The site on this target, a DUF2793 domain-containing protein from Phenylobacterium, poses a problem of grip. Its strands and loops are rich in glycine, alanine and serine, with little greasy surface and few charges, so a binder must make do with small side chains and exposed backbone.

Target sequence: MAASTTVFATGSALGVKLGATATSTPAFAALTRFFGNDGHDYLYVKAHGTISSTGTCIIGAAGSASTDSGSAGWTANVPSGAVANQYFFVKRTTLA

The starting design is a helical minibinder of 93 residues: SDDEDLIDLLDIILEAALGGGRARDPEMVRIVQRLLKEPSEENARRFKEYAKKNYPKYFKNSFDKKDDERIMKLSPEKLRELIKKIVRAREAQ

Here is the predicted structure of the unmutated complex.
């Protein structure tokens, strides 16, 4: 599966909310990258296990995400968290 | 389908061991390289035992604690194939 880095939302975020609730049916390919109007990069990832709504995540090269207490540079941005096999957005903590 | 859950676990373990914000794990690198070259029962066992001992926090999932059993039941050839997919994904970045 090829990852897509194409951003479909504009500054108004038309039709793409980067804080959407987790879903079992992915809206995008894993590792699709978005640029948010808040200045942060976002990735669309697949949960391995339970993810808290703003927890720090480790992101695997195949698009998997897991809660990790270490400094991984990504935080979940998902209302109500996620459970295994759901897809959700993570937010890069640093700006470009 | 059942392989997809295992690939996710392996993806996270390999990211923790091989890169990202954590110190790289030279022993896991060596174990993975040996397994990729020769998918023997011994090389598979070494990977499985090392992963379970050194990366236990990633074996949790929302369904149950059966990830240990699923990984332990993988044939050496199947384990190599799943790891190979992840290594290829890492190399493509």
């Amino acid at each position: 599966m090829a990852a897509s880095t194409t951003v479909f939302a504009t500054g108004s975020a038309l039709g793409v909310k980067l804080g959407a609730t987790a879903t079992s049916t992915p809206a995008f390919a894993a590792l699709t990258r978005f640029f948010g109007n808040d200045g942060h990069d976002y990735l669309y990832v697949k949960a391995h296990g339970t993810i808290s709504s703003t927890g720090t995540c480790i992101i695997g090269a195949a698009g998997s995400a897991s809660t990790d207490s270490g400094s991984a540079g990504w935080t979940a941005n998902v209302p109500s968290g996620a459970v295994a096999n759901q897809y959700f957005f993570v937010k890069r903590t640093t700006l470009a | 389908s059942d392989d997809e859950d295992l690939i996710d676990l392996l993806d996270i373990i390999l990211e923790a061991a091989l890169g990202g914000g954590r110190a790289r794990d030279p022993e896991m690198v060596r174990i993975v390289q040996r397994l990729l070259k020769e998918p023997s029962e011994e090389n598979a066992r070494r990977f499985k035992e090392y992963a379970k001992k050194n990366y236990p926090k990633y074996f949790k999932n929302s369904f149950d604690k059966k990830d240990d059993e699923r990984i332990m039941k993988l044939s050496p050839e199947k384990l190599r194939e799943l790891i190979k997919k992840i290594v290829r994904a890492r190399e493509a970045q």

All structures and outcomes here are computed, not measured, and real binding may differ. Each variant is compared with the reference, the best design up to that point.

## Ile12Phe with Ala16Phe

Swapping in Ile12Phe and Ala16Phe is predicted to make binding far worse. In the binder's first helix, Ile12 rests on the target's Ile58, Ser64, Ala65 and Ser66, while Ala16 only grazes Ile58. The variant has no reliable docked position. Two aromatic rings may be too bulky here, though neither can be blamed individually.

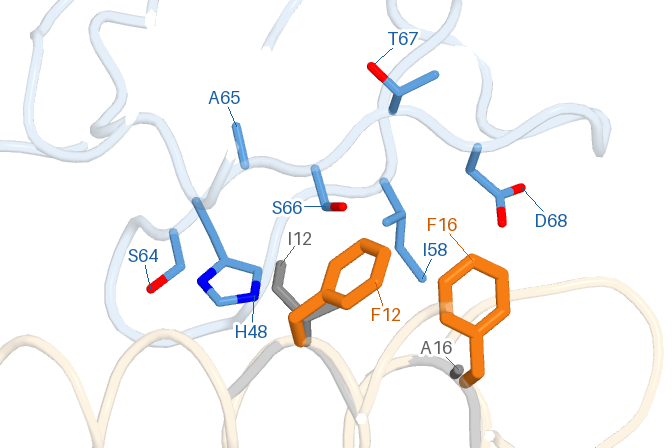
Ile12Phe and Ala16Phe laid onto the earlier pose near target Ile58 and Ser64 to Ser66, with old side chains gray, new ones orange and target residues blue. Dashes in these pictures mark polar contacts in a single prediction; the text follows the consensus of the predictions, so the two can differ.

## Tyr58Lys

With Tyr58Lys, the binder is predicted to bind far worse. This loop tyrosine hydrogen-bonds to target Asp68 and, through its backbone, to His48. Lysine could in principle pair with the aspartate, but no convincing complex emerges, suggesting that positive charge cannot replace the rigid ring and its hydroxyl.

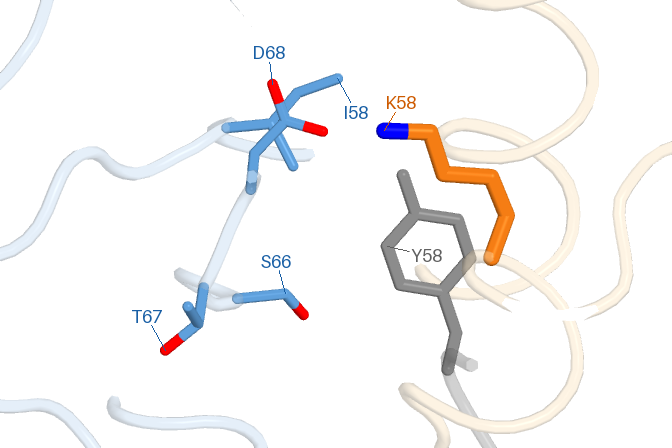
Tyr58Lys near target Ile58, Ser66, Thr67 and Asp68.

## Asp11Glu

Asp11Glu is predicted to bind far worse. From the first helix, Asp11 hydrogen-bonds to the target backbone at Ala61, Ala62, Gly63 and Ser64, and to the Ser64 side chain. Such turns can cradle a carboxylate with their backbone NH groups. Glutamate keeps the charge but probably overreaches, and its placement on the target is uncertain.

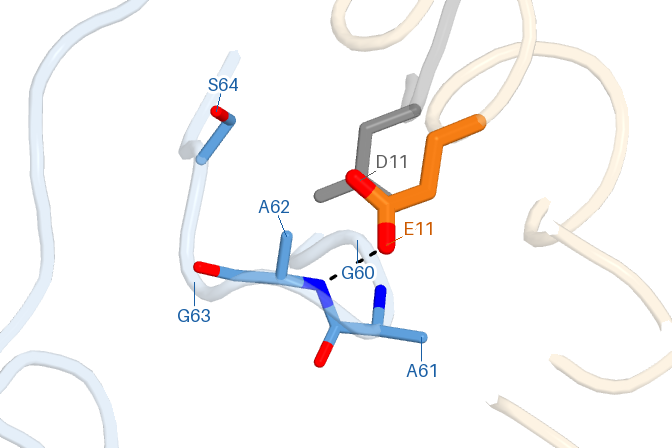
Asp11Glu beside the target stretch from Gly60 to Ser64.

## Asp8Leu

Predicted binding is far worse after Asp8Leu. One helical turn from Asp11, Asp8 forms a salt bridge with target Lys46, hydrogen-bonds to Ser64 and lies against His48. Leucine can make neither polar bond, which may be why the variant finds no dependable pose.

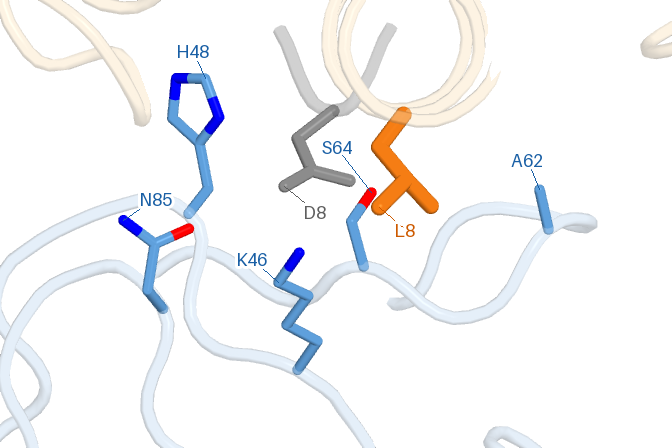
Asp8Leu among target Lys46, His48, Ser64 and Asn85.

## Leu9Lys

The Leu9Lys variant is predicted to bind far worse. Leu9, also in the first helix, leans on target His48; with lysine, the docking becomes unreliable. A positive charge may be unwelcome beside the histidine, but that small contact alone hardly explains so large an effect.

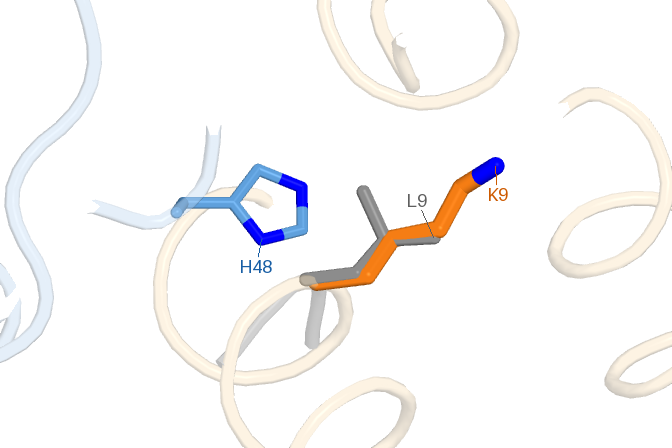
Leu9Lys next to target His48.

## Ala89Pro

Ala89Pro leaves the design predicted to bind far worse. Ala89 sits in the binder's fifth helix, touching target Ala61, as do binder Arg90 and Gln93. Proline lacks the backbone NH that a helix needs and may distort this segment. No well-defined complex results.

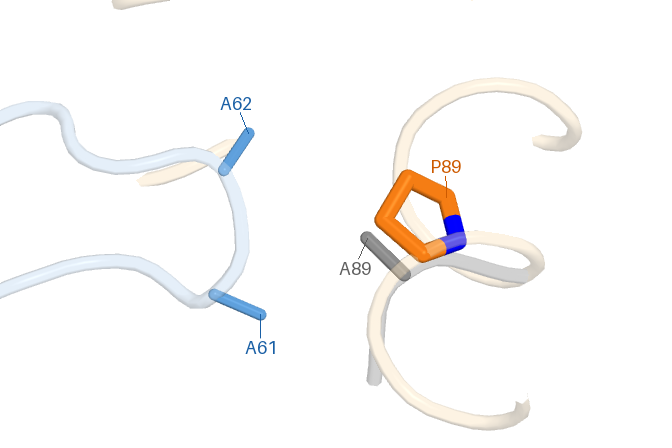
Ala89Pro facing target Ala61 and Ala62.

## Glu15Asn

For Glu15Asn, the prediction is far worse binding. Glu15 extends from the first helix across target Ile58, Ile59 and Gly60, contributing packing rather than a salt bridge. Asparagine is shorter and less suited to a helix, so it may fail to cover this patch; the variant cannot be placed with confidence.

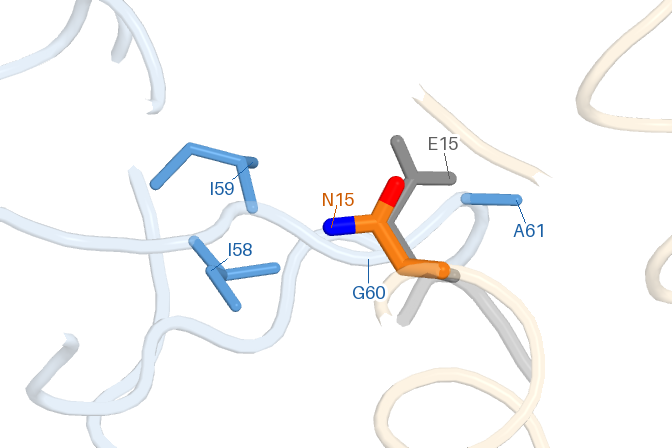
Glu15Asn over target Ile58, Ile59 and Gly60.

## Asp8Gln

Asp8Gln is predicted to bind better. The bonds from binder position 8 to target Lys46 and Ser64 give way to hydrogen bonds with His48 and Asn85, while packing against His48 and Ser64 persists. The longer amide, both donor and acceptor, seems to suit these polar neighbours.

Elsewhere, binder Tyr58 gains contact with target Ile58 and binder Ala89 with target Ala62, while binder Leu9 leaves His48. This variant becomes the reference.

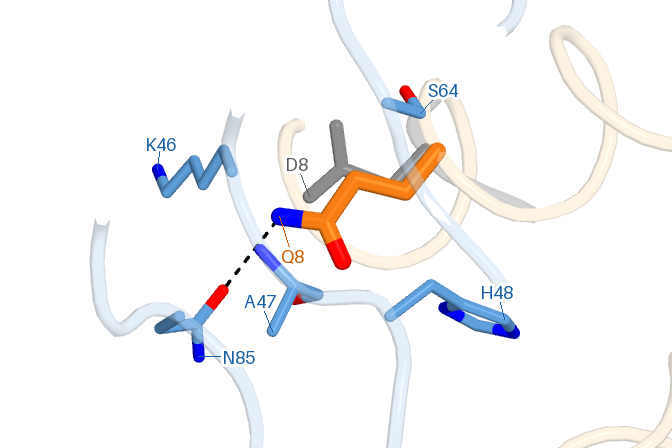
Asp8Gln among target Lys46, His48, Ser64 and Asn85.

## Asn61Asp with Phe63Asn

Together, Asn61Asp and Phe63Asn are predicted to bind better. Both lie in a binder loop. Position 61 has no lasting target contact before or after, and Phe63 merely brushes target Ala84 and Asn85 in the reference, a touch that asparagine gives up. The contacts do not explain the gain or show which swap matters. Both are carried forward.

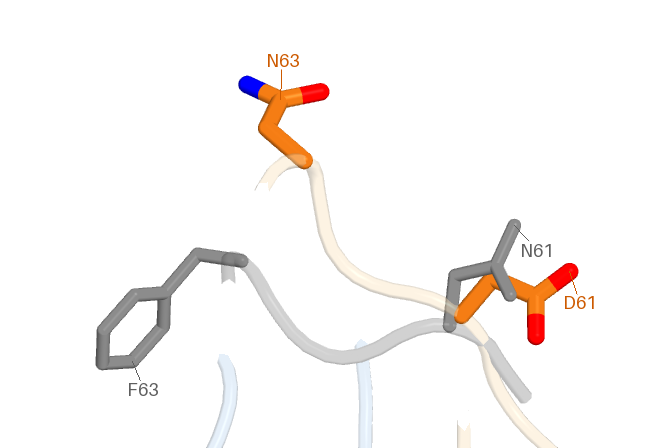
Asn61Asp and Phe63Asn, with the old binder laid onto the new pose and no target residue close enough to draw.

## Asp3Glu

The design is predicted to bind better with Asp3Glu. Neither residue, near the start of the first helix, holds a contact with the target. Glutamate generally favors helices more than aspartate does, so an indirect benefit is possible, though the contacts offer no explanation. The swap joins the reference.

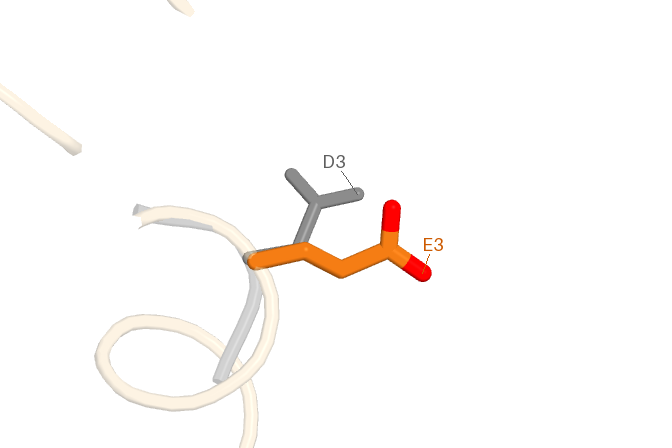
Asp3Glu, with no target residue near enough to be shown.

## Gln8Met with Leu36Val

Combining Gln8Met with Leu36Val gives a variant predicted to bind worse. Met8 lies against target Lys46, His48 and Ser64 but lacks glutamine's hydrogen bonds to His48 and Asn85, and binder Lys60 loses touch with target Gly49. Position 36, in the second helix, makes no steady target contact either way. The missing bonds are a plausible cause, although this pair cannot establish that.

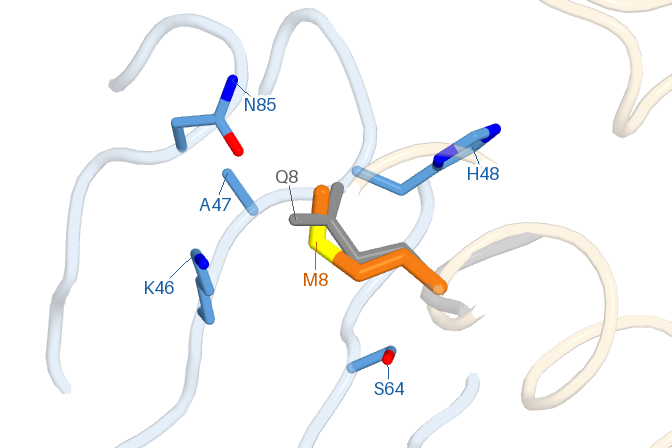
Gln8Met near target Lys46, His48, Ser64 and Asn85.

## Ile12Val

Ile12Val is predicted to bind about as well as the reference. Valine, one carbon smaller, keeps the contacts with target Ile58, Ser64 and Ser66 and loses only Ala65. Its similar branched shape apparently covers enough of the patch. The reference keeps isoleucine.

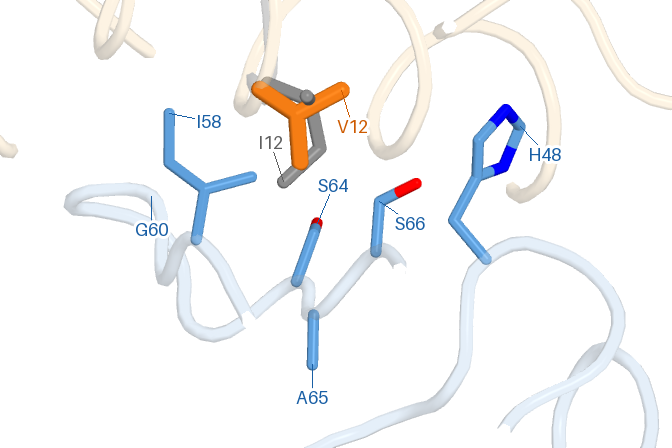
Ile12Val against target Ile58, Ser64, Ala65 and Ser66.

## Asp11Glu on the current reference

Made on the current reference, Asp11Glu is predicted to bind far worse. This time there is a pose to inspect: glutamate retains its bonds to target Ala62 and Ser64 but loses those to the backbone of Ala61 and Gly63.

Binder Glu4 also loses a salt bridge with target Lys46, and binder Glu15 and Ala89 part from Gly60 and Ala61, respectively. The extra methylene seems to spoil the fit in the turn and shift the surrounding interface.

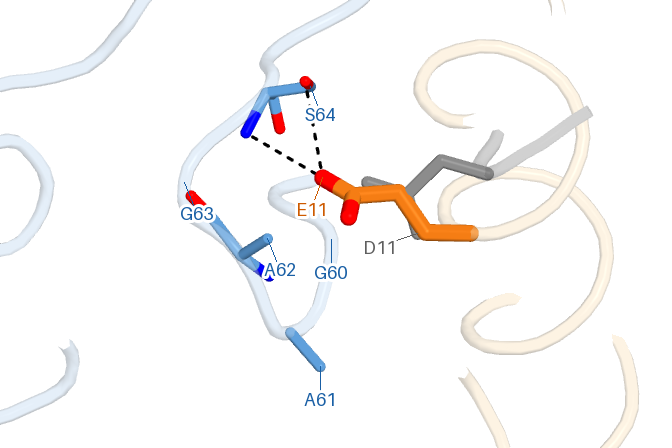
Asp11Glu at the target turn spanning Gly60 to Ser64.

## Asp5Asn with Ile12Val

Asp5Asn paired with Ile12Val is predicted to bind worse. In the first helix, Asp5 hydrogen-bonds to target Asn85, whereas Asn5 holds no stable contact. Val12 keeps Ser64 and Ser66 but now meets His48 instead of Ile58 and Ala65.

The salt bridges from binder Glu4 to target Lys46 and binder Lys57 to target Asp68 disappear, and new contacts, including one from binder Gln8 to the target's Ala47 backbone, evidently do not compensate. Since Ile12Val alone changed little, Asp5Asn is the likelier cause, perhaps in concert with valine.

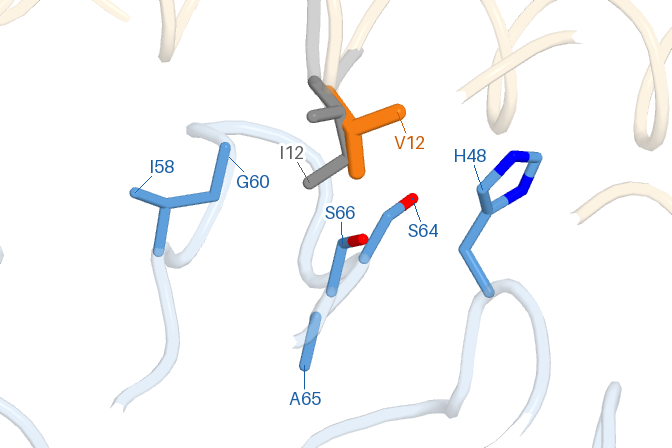
Ile12Val, from the paired variant, near target His48, Ile58, Ser64 and Ser66.

## Gln8Met

On its own, Gln8Met is predicted to bind far worse. Methionine again touches target Lys46, His48 and Ser64 without the hydrogen bonds to His48 and Asn85. Binder Leu9 regains His48, while binder Lys60 loses Gly49. Taken with the leucine result, this suggests that position 8 needs hydrogen bonding as well as packing. The contacts do not reveal why the loss was milder alongside Leu36Val.

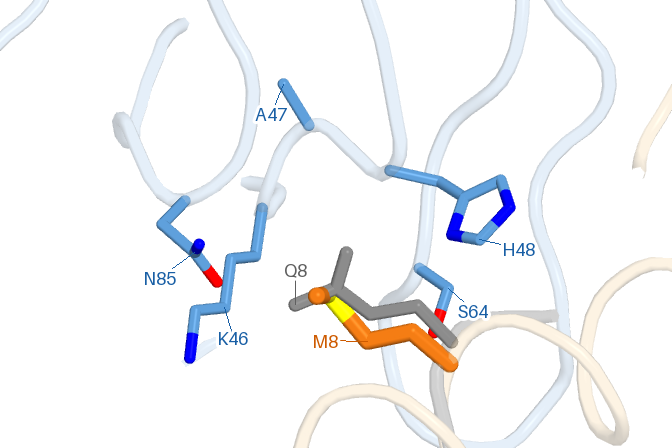
Gln8Met beside target Lys46, His48, Ser64 and Asn85.

## Ala89Leu

Predicted binding is essentially unchanged by Ala89Leu. Alanine touches target Ala61 and Ala62; leucine touches only Ala62. Both suit a helix, which supports the idea that proline's difficulty lay in the backbone. The added bulk brings no evident benefit, and alanine stays.

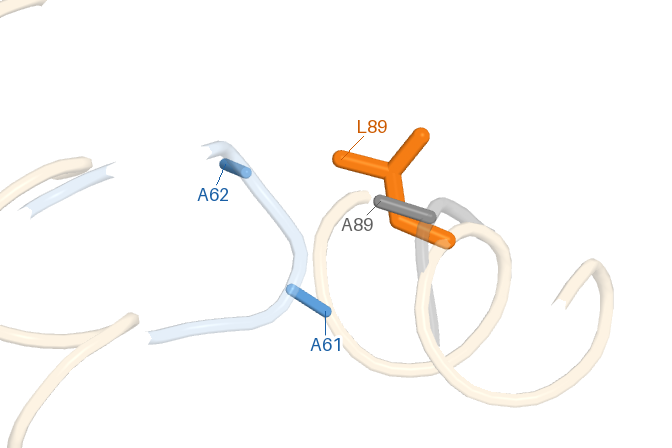
Ala89Leu alongside target Ala61 and Ala62.

## Ile12Met

With Ile12Met, the variant is predicted to bind far worse. Methionine keeps target Ser64, Ala65 and Ser66 but trades Ile58 for His48. Despite some new contacts nearby, binder Gln8 loses its bond to Asn85, Lys57 its salt bridge with Asp68, and Lys60 its contact with His48. A long, flexible chain probably seats the helix less well than compact isoleucine or valine.

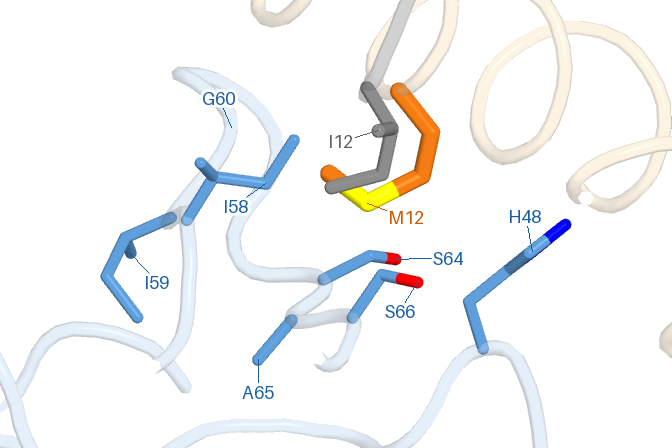
Ile12Met among target His48, Ile58, Ser64, Ala65 and Ser66.

## What this target wants

The best design carries Asp3Glu, Asp8Gln, Asn61Asp and Phe63Asn. It has a confidently modelled interface and is predicted to bind far better than the starting design.

Its sequence is: SDEEDLIQLLDIILEAALGGGRARDPEMVRIVQRLLKEPSEENARRFKEYAKKNYPKYFKDSNDKKDDERIMKLSPEKLRELIKKIVRAREAQ

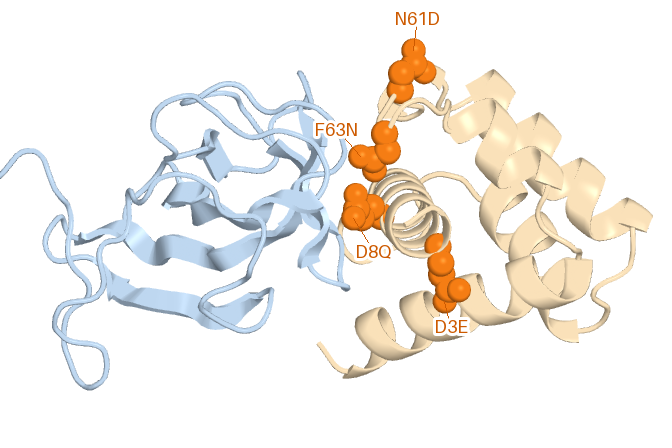
The final complex, with the target pale blue, the binder pale orange and side chains that differ from the start as orange spheres.

The predictions favor an interface built on the binder's first helix. Position 11 calls for aspartate, sized to the target's backbone from Ala61 to Ser64. Position 8 does best with glutamine, bonding to His48 and Asn85, and position 12 with isoleucine or valine against Ile58. Glu15 covering Ile58 to Gly60, Asp5 bonding to Asn85 and Leu9 are worth keeping.

Beyond that helix, the predictions favor Tyr58 beside target Asp68, which binder Lys57 also engages, and a helix-friendly residue at 89 near target Ala61 and Ala62. Swaps outside the direct contacts can help too, for reasons that remain unclear.

They argue against lengthening Asp11, putting a hydrophobic residue at 8, methionine at 12 or phenylalanines at both 12 and 16, asparagine at 15, lysine at 9 or 58, and proline at 89. Across this site, well-placed hydrogen bonds and compact packing appear to matter more than added bulk.